Reading a minibinder interface one step at a time

The target is a restriction endonuclease from Campylobacterales, or possibly one domain of it. The binding site combines helical and loop residues toward its C-terminal end. Every structure and binding outcome here is computed; none has been measured.

Target sequence: MITNRDIEIFKFINKYGKTYIEVLAKTFFTNEQVARNRINSLAKQNLISYWNTNLMKPRRAIVLTADTKALLEDEFEIKAKNVKLNRTTIQHNILEQITDYHLSLIGSVERTTVSTHQDKLNHIPDFIFTNSNGNKINIEIELSKKSAPRYTKLMQDVAKDNPDAIIYILDSSSKIKSFASIMPKWQKLYFISIDELIKNISEIGQIKPIPQEQSLFDSPI

Starting binder sequence: MKLEVVSKDGTVAVVEVKDREEAKRRMEEILERLRREGRISEKFNFILEADDGEVVIQSIILQRR

A model of the two together, with the target as the first chain:
């Protein structure tokens, strides 16, 4: 039996071309075991299939079958998309999908690319999130630390793009102090783990564009 | 030290400053100029780069006095 949640899962997979149990466990389901049980049932019904990633984890990607692609086209007038090559590592893509899902519940998420934003932005973030108040927030998914000079250059470029805020999404809260310590000081710059994003999604949606603050020139060196 | 002021449309000013106190005075001067030019409600970023390469960024929405 196909549920409404299953249909939403199919639409989500279609958006990215493929997904992973790790994504579904943090979006449509409460944990990996519940997600795996449902996805295995859908696989037995020939509604999804598994593809090998050639990695230890995640071992398999989840894709739509031809039957499900036809369902989306015939019943929902949704153009089925081919499986896409990842533009980033699989781990980065997992965080991208989780982030997009949760932010989409509370606002508008635009996936940015060189082909669509090269002439409009000095730095192309992973997403531009527009909250219900119309504030535009650069979303950056970061797994590995860059050098301090690289972040300085990035933030100078972002400052020229002038978003209402910048949020770095990290895979662990334990990394926040290390990342923040090499970043320029800027009141618009925020760091949060993916788990904190999920838990605090309503607060993320209420980030105000520019707080009234004392001069940053009063900050200690 | 270098103070750079940017809007969405590009660089508004670049000034050399001796220290953070001078940077604050120059920021106030630039804000008053922008008010006289009628750029109310526009967003600006003030980028202060120290000689050692350290950077601090101050974001402001320009308001009437």
């Amino acid at each position: 039996m196909i549920t409404n949640r299953d249909i939403e899962i199919f639409k989500f997979i279609n958006k990215y071309g493929k997904t992973y149990i790790e994504v579904l466990a943090k979006t449509f389901f409460t944990n990996e075991q519940v997600a795996r049980n449902r996805i295995n049932s859908l696989a037995k019904q020939n509604l999804i299939s598994y593809w090998n990633t050639n990695l230890m984890k995640p071992r398999r990607a989840i894709v739509l079958t031809a039957d499900t692609k036809a369902l989306l086209e015939d019943e929902f007038e949704i153009k089925a998309k081919n499986v896409k090559l990842n533009r980033t590592t699989i781990q980065h893509n997992i965080l991208e999908q989780i982030t997009d899902y949760h932010l989409s519940l509370i606002g508008s998420v635009e996936r940015t690319t060189v082909s669509t934003h090269q002439d409009k932005l000095n730095h192309i973030p992973d997403f531009i999130f527009t909250n219900s108040n119309g504030n535009k927030i650069n979303i950056e998914i970061e797994l590995s630390k860059k050098s301090a000079p690289r972040y300085t250059k990035l933030m100078q470029d972002v400052a020229k793009d002038n978003p209402d805020a910048i949020i770095y999404i990290l895979d662990s809260s334990s990394k926040i102090k290390s990342f923040a310590s090499i970043m320029p000081k800027w009141q618009k710059l925020y760091f949060i783990s993916i788990d904190e994003l999920i838990k605090n999604i309503s607060e993320i949606g209420q980030i105000k564009p520019i707080p009234q603050e004392q001069s940053l020139f009063d900050s200690p060196i | 030290m270098k103070l750079e002021v940017v809007s969405k449309d590009g660089t508004v000013a670049v000034v050399e400053v001796k220290d953070r106190e001078e940077a604050k005075r120059r920021m106030e001067e630039i804000l008053e100029r922008l008010r006289r030019e009628g750029r109310i409600s526009e967003k600006f970023n003030f980028i202060l780069e120290a000689d050692d390469g350290e950077v601090v960024i101050q974001s402001i929405i320009l308001q009437r006095r």

Residues numbered up to 65 belong to the binder, and those above 150 to the target. The binder's third strand lies against Ala159 and Asn162, its fourth runs along Pro184 to Lys188, and its helix meets Phe217. Each step makes several swaps in the baseline, the best design so far, and is compared with it.

Step 1 is p.Lys8Arg + p.Ser59Ala. Lys8, in a loop, grazes Asn162, while Ser59, on the fourth strand, hydrogen-bonds to Trp186 and rests against Lys188 and Ile210. The variant ranks far lower, with no reliable pose. Alanine has no hydroxyl, so a lost hydrogen bond is a plausible cause.

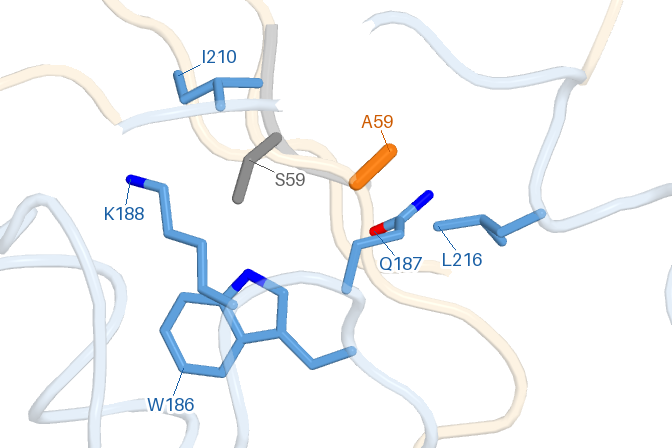
p.Ser59Ala overlaid on the baseline pose near Trp186 and Lys188, with the old side chain gray, the new one orange and target residues blue. Throughout, dashed lines are the polar contacts of just the one model drawn; only those that persist from model to model count as bonds in the text.

Step 2 combines p.Ala23Tyr + p.Ser59Lys + p.Ile61Arg. Ala23, in the helix, has no lasting target contact; Ser59 bonds to Trp186, and Ile61, further along that strand, touches Ile210. The modelled interface deteriorates sharply, leaving the placement uncertain. Long, positive side chains may be unwelcome beside Lys188 and nonpolar Ile210.

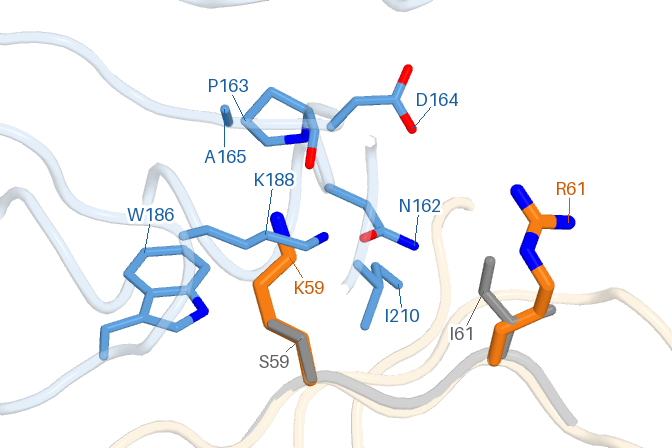
p.Ser59Lys + p.Ile61Arg overlaid on the baseline pose near Trp186, Lys188 and Ile210.

Step 3 tries p.Leu3Met + p.Glu49Asp + p.Val56Phe. Leu3, on the first strand, brushes Phe217, and Glu49, on the third, brushes Gln156. Val56, on the fourth, sits against Lys185 and Leu216. The result is inferior by the score and cannot be placed with confidence. A phenyl ring may overfill the space that valine occupies.

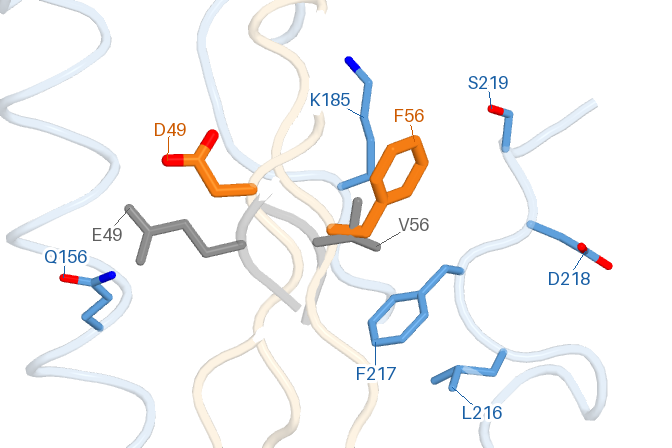
p.Val56Phe + p.Glu49Asp with Gln156, Lys185 and Leu216.

Step 4 pairs p.Arg20Phe + p.Gln58Glu. Arg20, in the helix, lies against Phe217. Gln58, on the fourth strand, contacts Ser215 and Leu216 and hydrogen-bonds to the latter's backbone. This design ranks lower, and its pose is unsettled. Both swaps remove side-chain hydrogen-bond donors, which could matter near the target's backbone, but their effects cannot be separated.

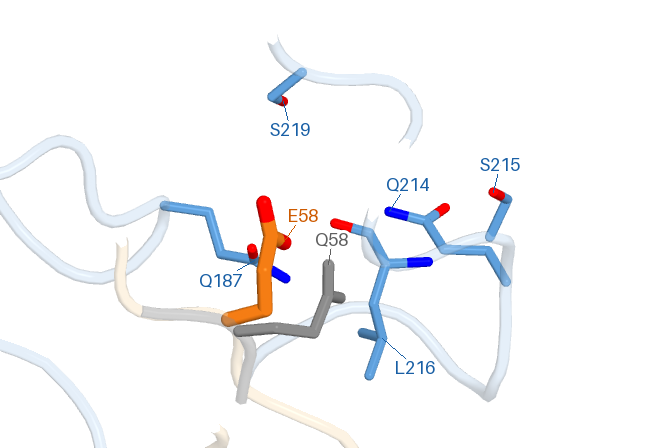
p.Gln58Glu with Gln214, Ser215 and Leu216.

Step 5 makes p.Asn45His + p.Ile57Phe + p.Gln58Asp. Asn45, on the third strand, hydrogen-bonds to Asn162 and the Ala159 backbone. Ile57 nestles against Met155, Ala159 and Trp186 and pairs backbone to backbone with Lys185; Gln58 bonds to Leu216. By the score the variant is far inferior, with no dependable pose. Rings at 45 and 57 may crowd the surface around Ala159, and aspartate shortens the reach of position 58.

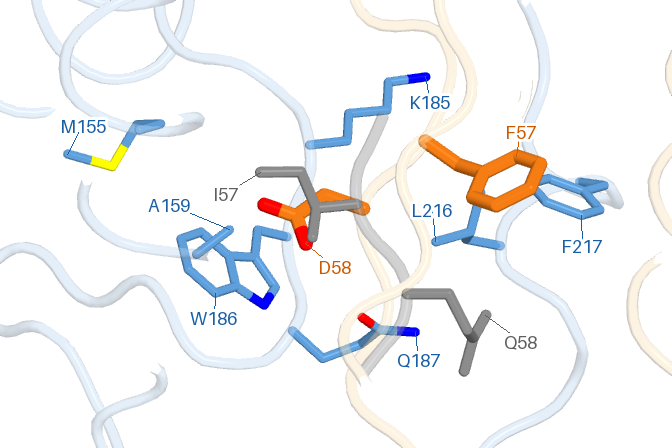
p.Gln58Asp + p.Ile57Phe overlaid on the baseline pose near Met155, Trp186 and Leu216.

Step 6 joins p.Gln58Glu + p.Ser59Ala, changing the neighbours that bond to Leu216 and Trp186. The modelled interface deteriorates, and no trustworthy pose emerges. All the variants lacking Ser59 have fallen behind, which suggests that its small, polar side chain is useful, though it has never been changed alone.

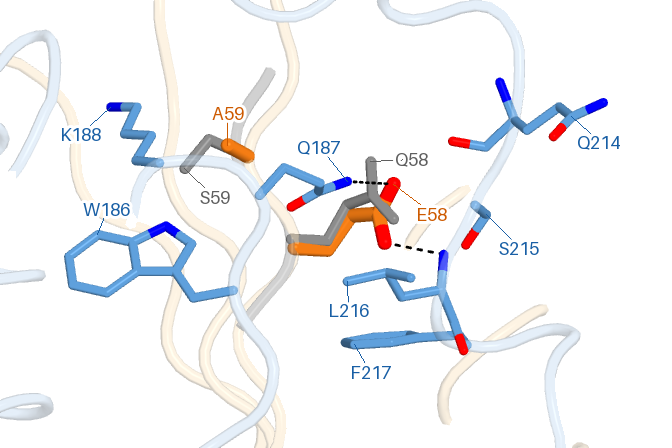
p.Gln58Glu + p.Ser59Ala with Trp186, Lys188 and Ser215.

Step 7 brings p.Met27Arg + p.Glu49Gln + p.Gln58Glu. Met27, in the helix, leans on Phe217, Glu49 grazes Gln156, and Gln58 meets Ser215 and Leu216. The design ranks higher, and all three swaps enter the baseline. Arg27 still lies against Phe217, and Gln49 gains a hydrogen bond to Gln156. Glu58 keeps Ser215 but loses Leu216, while Ile61 slips off Ile210. Arginine may suit the aromatic ring, and the new bond may help. Since p.Gln58Glu also appeared in two losing variants, its companions probably decide the outcome.

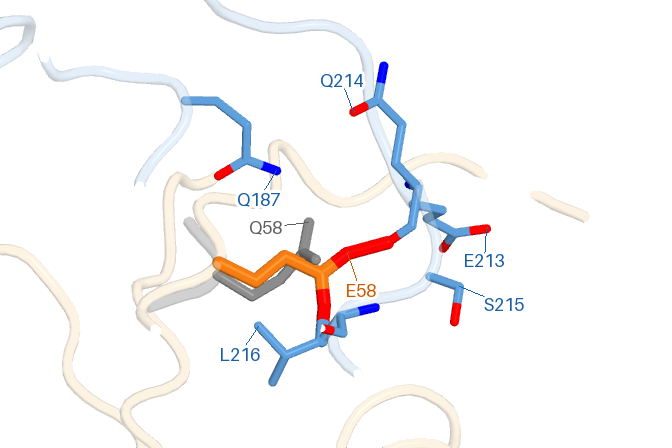
p.Gln58Glu with Glu213, Ser215 and Leu216.

Step 8 tests p.Ser7Leu + p.Glu58Leu + p.Gln63His. Ser7, on the first strand, skims Lys160 and Asn162; Glu58 touches Ser215, and Gln63, in a loop, touches Gln212. The variant ranks much lower, without a convincing pose. The leucines put nonpolar groups beside polar partners, which may be costly.

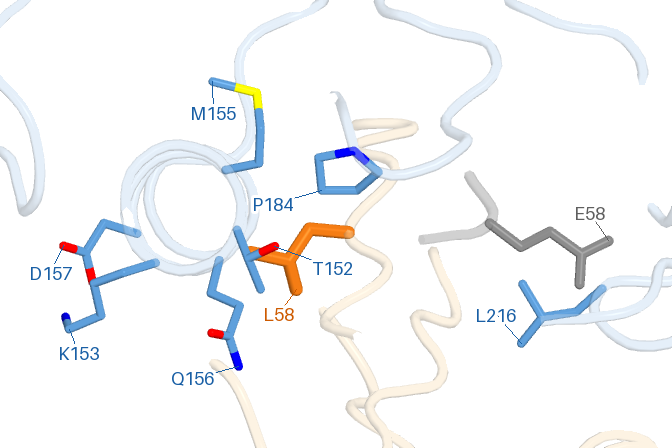
p.Glu58Leu overlaid on the baseline pose, with Met155, Pro184 and Leu216 among the residues drawn.

Step 9 applies p.Ser7Asn + p.Lys8Arg + p.Glu54Lys. Ser7 and Lys8 lightly touch the region around Asn162, and Glu54, on the fourth strand, has no steady partner. The modelled interface improves greatly, and this becomes the baseline. Asn7 and Arg8 only skim the stretch from Lys160 to Asn162, and Lys54 grazes Ile221. Val6 gains contact with Ala159, but Ile57 loses it, Ile61 loses Pro209, and the Gln49 hydrogen bond disappears. These contacts do not explain so large a gain. The return of p.Lys8Arg in a winner does strengthen the suspicion that p.Ser59Ala hurt step 1.

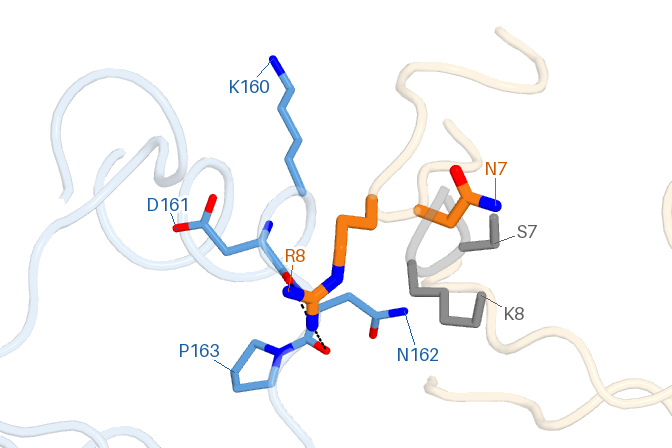
p.Lys8Arg + p.Ser7Asn with Lys160, Asp161 and Asn162.

Step 10 introduces p.Arg20Tyr + p.Asn45Met + p.Ile57Arg. In this baseline Arg20 hydrogen-bonds to the backbone of Leu216, Phe217 and Ser219 and lies against Phe217 and Ile221. Asn45 bonds to Ala159 and Asn162, and Ile57 sits against Met155 and Trp186. The outcome is far inferior by the score, and the pose is doubtful. Tyrosine and methionine probably cannot reproduce those bonds, while arginine brings charge to a nonpolar patch.

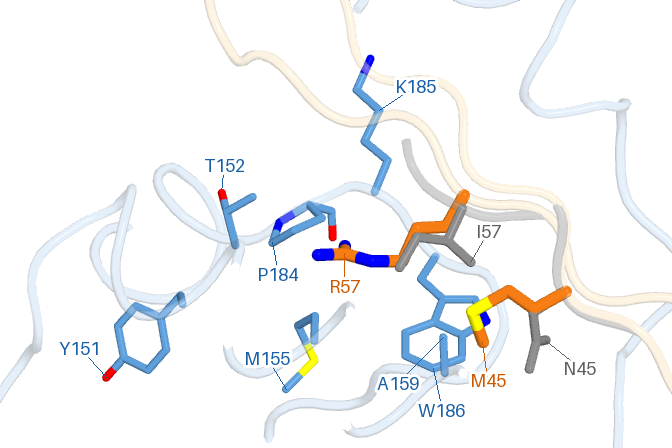
p.Ile57Arg + p.Asn45Met overlaid on the baseline pose near Met155, Ala159 and Trp186.

Step 11 is p.Arg8Met + p.Arg20Ile. Arg8 brushes Lys160 through Asn162, and Arg20 holds the backbone around Phe217. This variant ranks far lower. Met8 grazes only Lys160, and Ile20 makes just glancing contact with Phe217 and Ile221, with no hydrogen bonds. Lys43 also loses its backbone bond to Asn162. Added packing, of Val56 on Phe217 and Ile57 on Ala159, does not compensate. The likeliest cost is Arg20's guanidinium group, whose multiple donors suit backbone carbonyls.

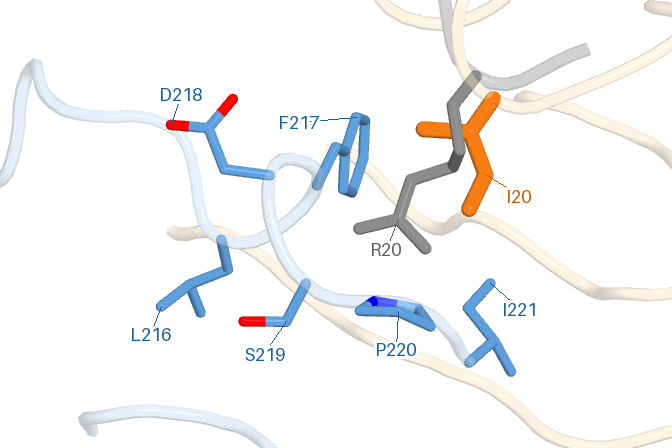
p.Arg20Ile with Phe217, Ser219 and Ile221.

Step 12 makes p.Arg8Glu + p.Ile60Val. Arg8 has only light contacts around Asn162, and Ile60, on the fourth strand, has no regular target partner. The design is superior by the score, so both swaps are carried forward. Glu8 rests against Asn162 and hydrogen-bonds to it, while Val60 stays out of contact. A carboxylate accepting a bond from asparagine could explain the gain, although Val60 may act indirectly.

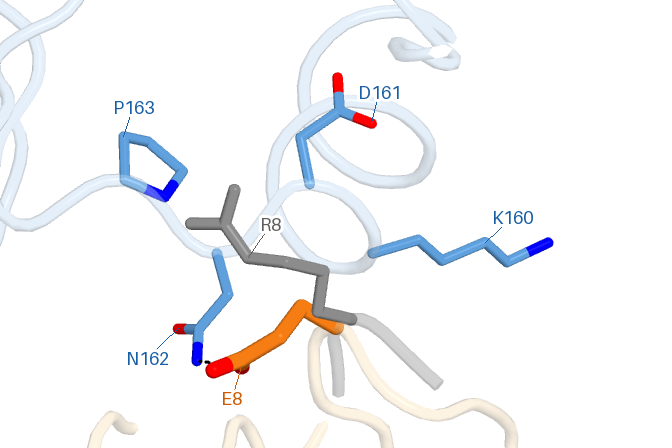
p.Arg8Glu with Lys160, Asp161 and Asn162.

Step 13 combines p.Glu8Asp + p.Val55Pro + p.Ile57Val. Glu8 bonds to Asn162; on the fourth strand, Val55 contacts Thr152 and Pro184, and Ile57 contacts Met155, Lys185 and Trp186. The modelled interface deteriorates severely, with no clear placement. Proline lacks a backbone NH and may distort the strand that pairs with the target, while the other swaps shorten side chains already in contact.

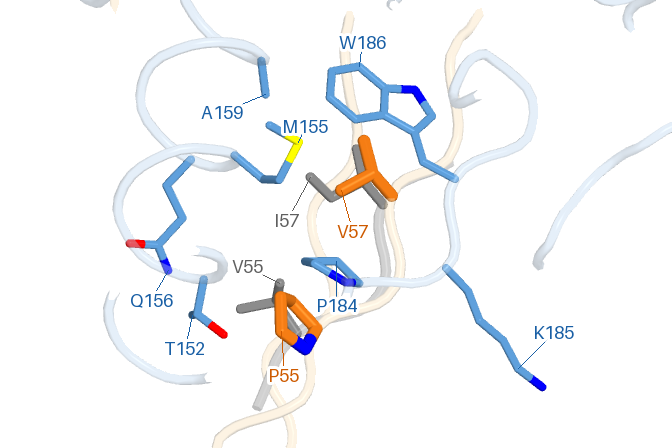
p.Ile57Val + p.Val55Pro with Thr152, Met155, Pro184 and Trp186.

Step 14 tries p.Met1Asp + p.Arg20Tyr + p.Glu58Leu. Met1, opening the first strand, grazes Ile221. Arg20 bonds to the Phe217 and Ser219 backbone, and Glu58 now hydrogen-bonds to Ser215 and touches Phe217. The variant ranks much lower and finds no reliable pose. Losing polar links to this stretch from both the helix and the strand is a likely reason.

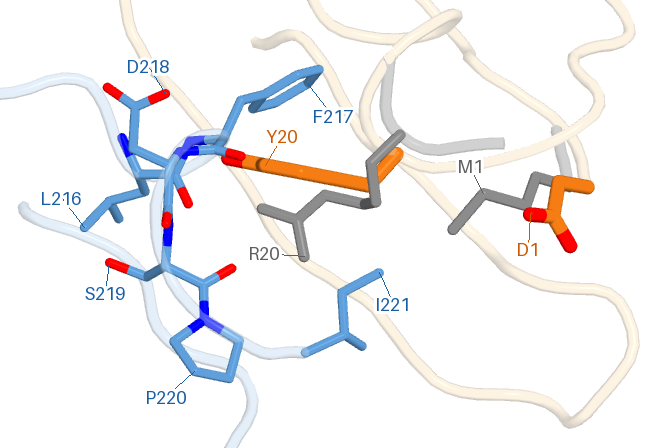
p.Arg20Tyr + p.Met1Asp overlaid on the baseline pose near Phe217, Ser219 and Ile221.

Step 15 brings p.Asn45Trp + p.Leu48Tyr + p.Glu58Tyr. Asn45 bridges Ala159 and Asn162; Leu48, on the same strand, lies against Phe217 and Ile221; Glu58 bonds to Ser215. The result is far inferior by the score, its pose uncertain. Large aromatic rings may not fit where smaller groups already pack or bond.

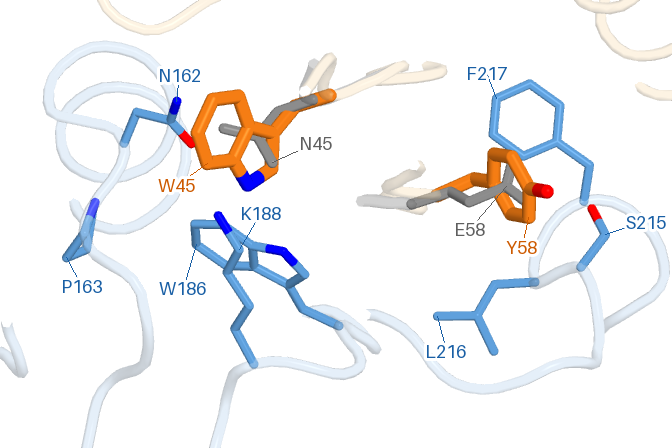
p.Asn45Trp + p.Glu58Tyr overlaid on the baseline pose near Asn162, Ser215 and Phe217.

The best design is the baseline from step 12, which ranks far higher than the start and has a confidently predicted interface. It carries p.Ser7Asn + p.Lys8Glu + p.Met27Arg + p.Glu49Gln + p.Glu54Lys + p.Gln58Glu + p.Ile60Val.

Final binder sequence: MKLEVVNEDGTVAVVEVKDREEAKRRREEILERLRREGRISEKFNFILQADDGKVVIESVILQRR

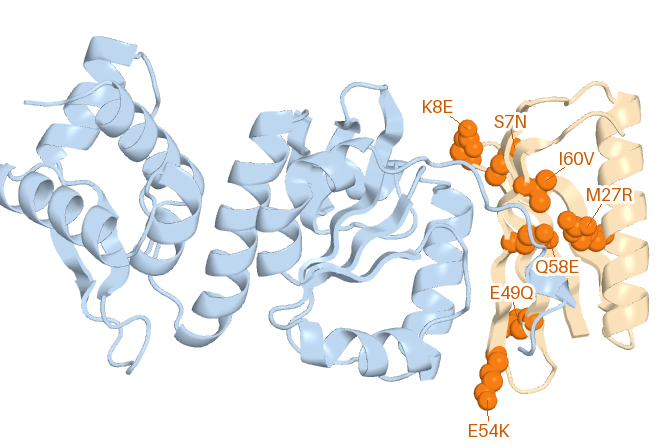
The final complex, with the target pale blue, the binder pale orange and side chains that differ from the start as orange spheres.

The predictions favor a binder whose fourth strand pairs with the target's Lys185 and offers modest aliphatic side chains: Val55 for Thr152 and Pro184, Val56 for Lys185 and Leu216, Ile57 for Met155 and Trp186, and Ile61 for Ile210. The target's Phe217 is enclosed by Leu3, Phe46, Leu48 and the long side chains of Arg20, Lys24 and Arg27.

Around this packing, they favor well-placed polar groups: Arg20 for the Phe217 and Ser219 backbone, Asn45 for Ala159 and Asn162, Glu8 for Asn162, Glu58 for Ser215, and a small hydroxyl at 59 for Trp186. Lys24 and Lys43 form salt bridges with Asp218 and Asp164.

They disfavor replacing Arg20, Asn45 or Ser59, adding aromatic bulk at 48 or 56 to 58, and putting leucine at 58, proline at 55 or positive charge at 57 or 61. Because the swaps always came in groups, each of these preferences remains an inference.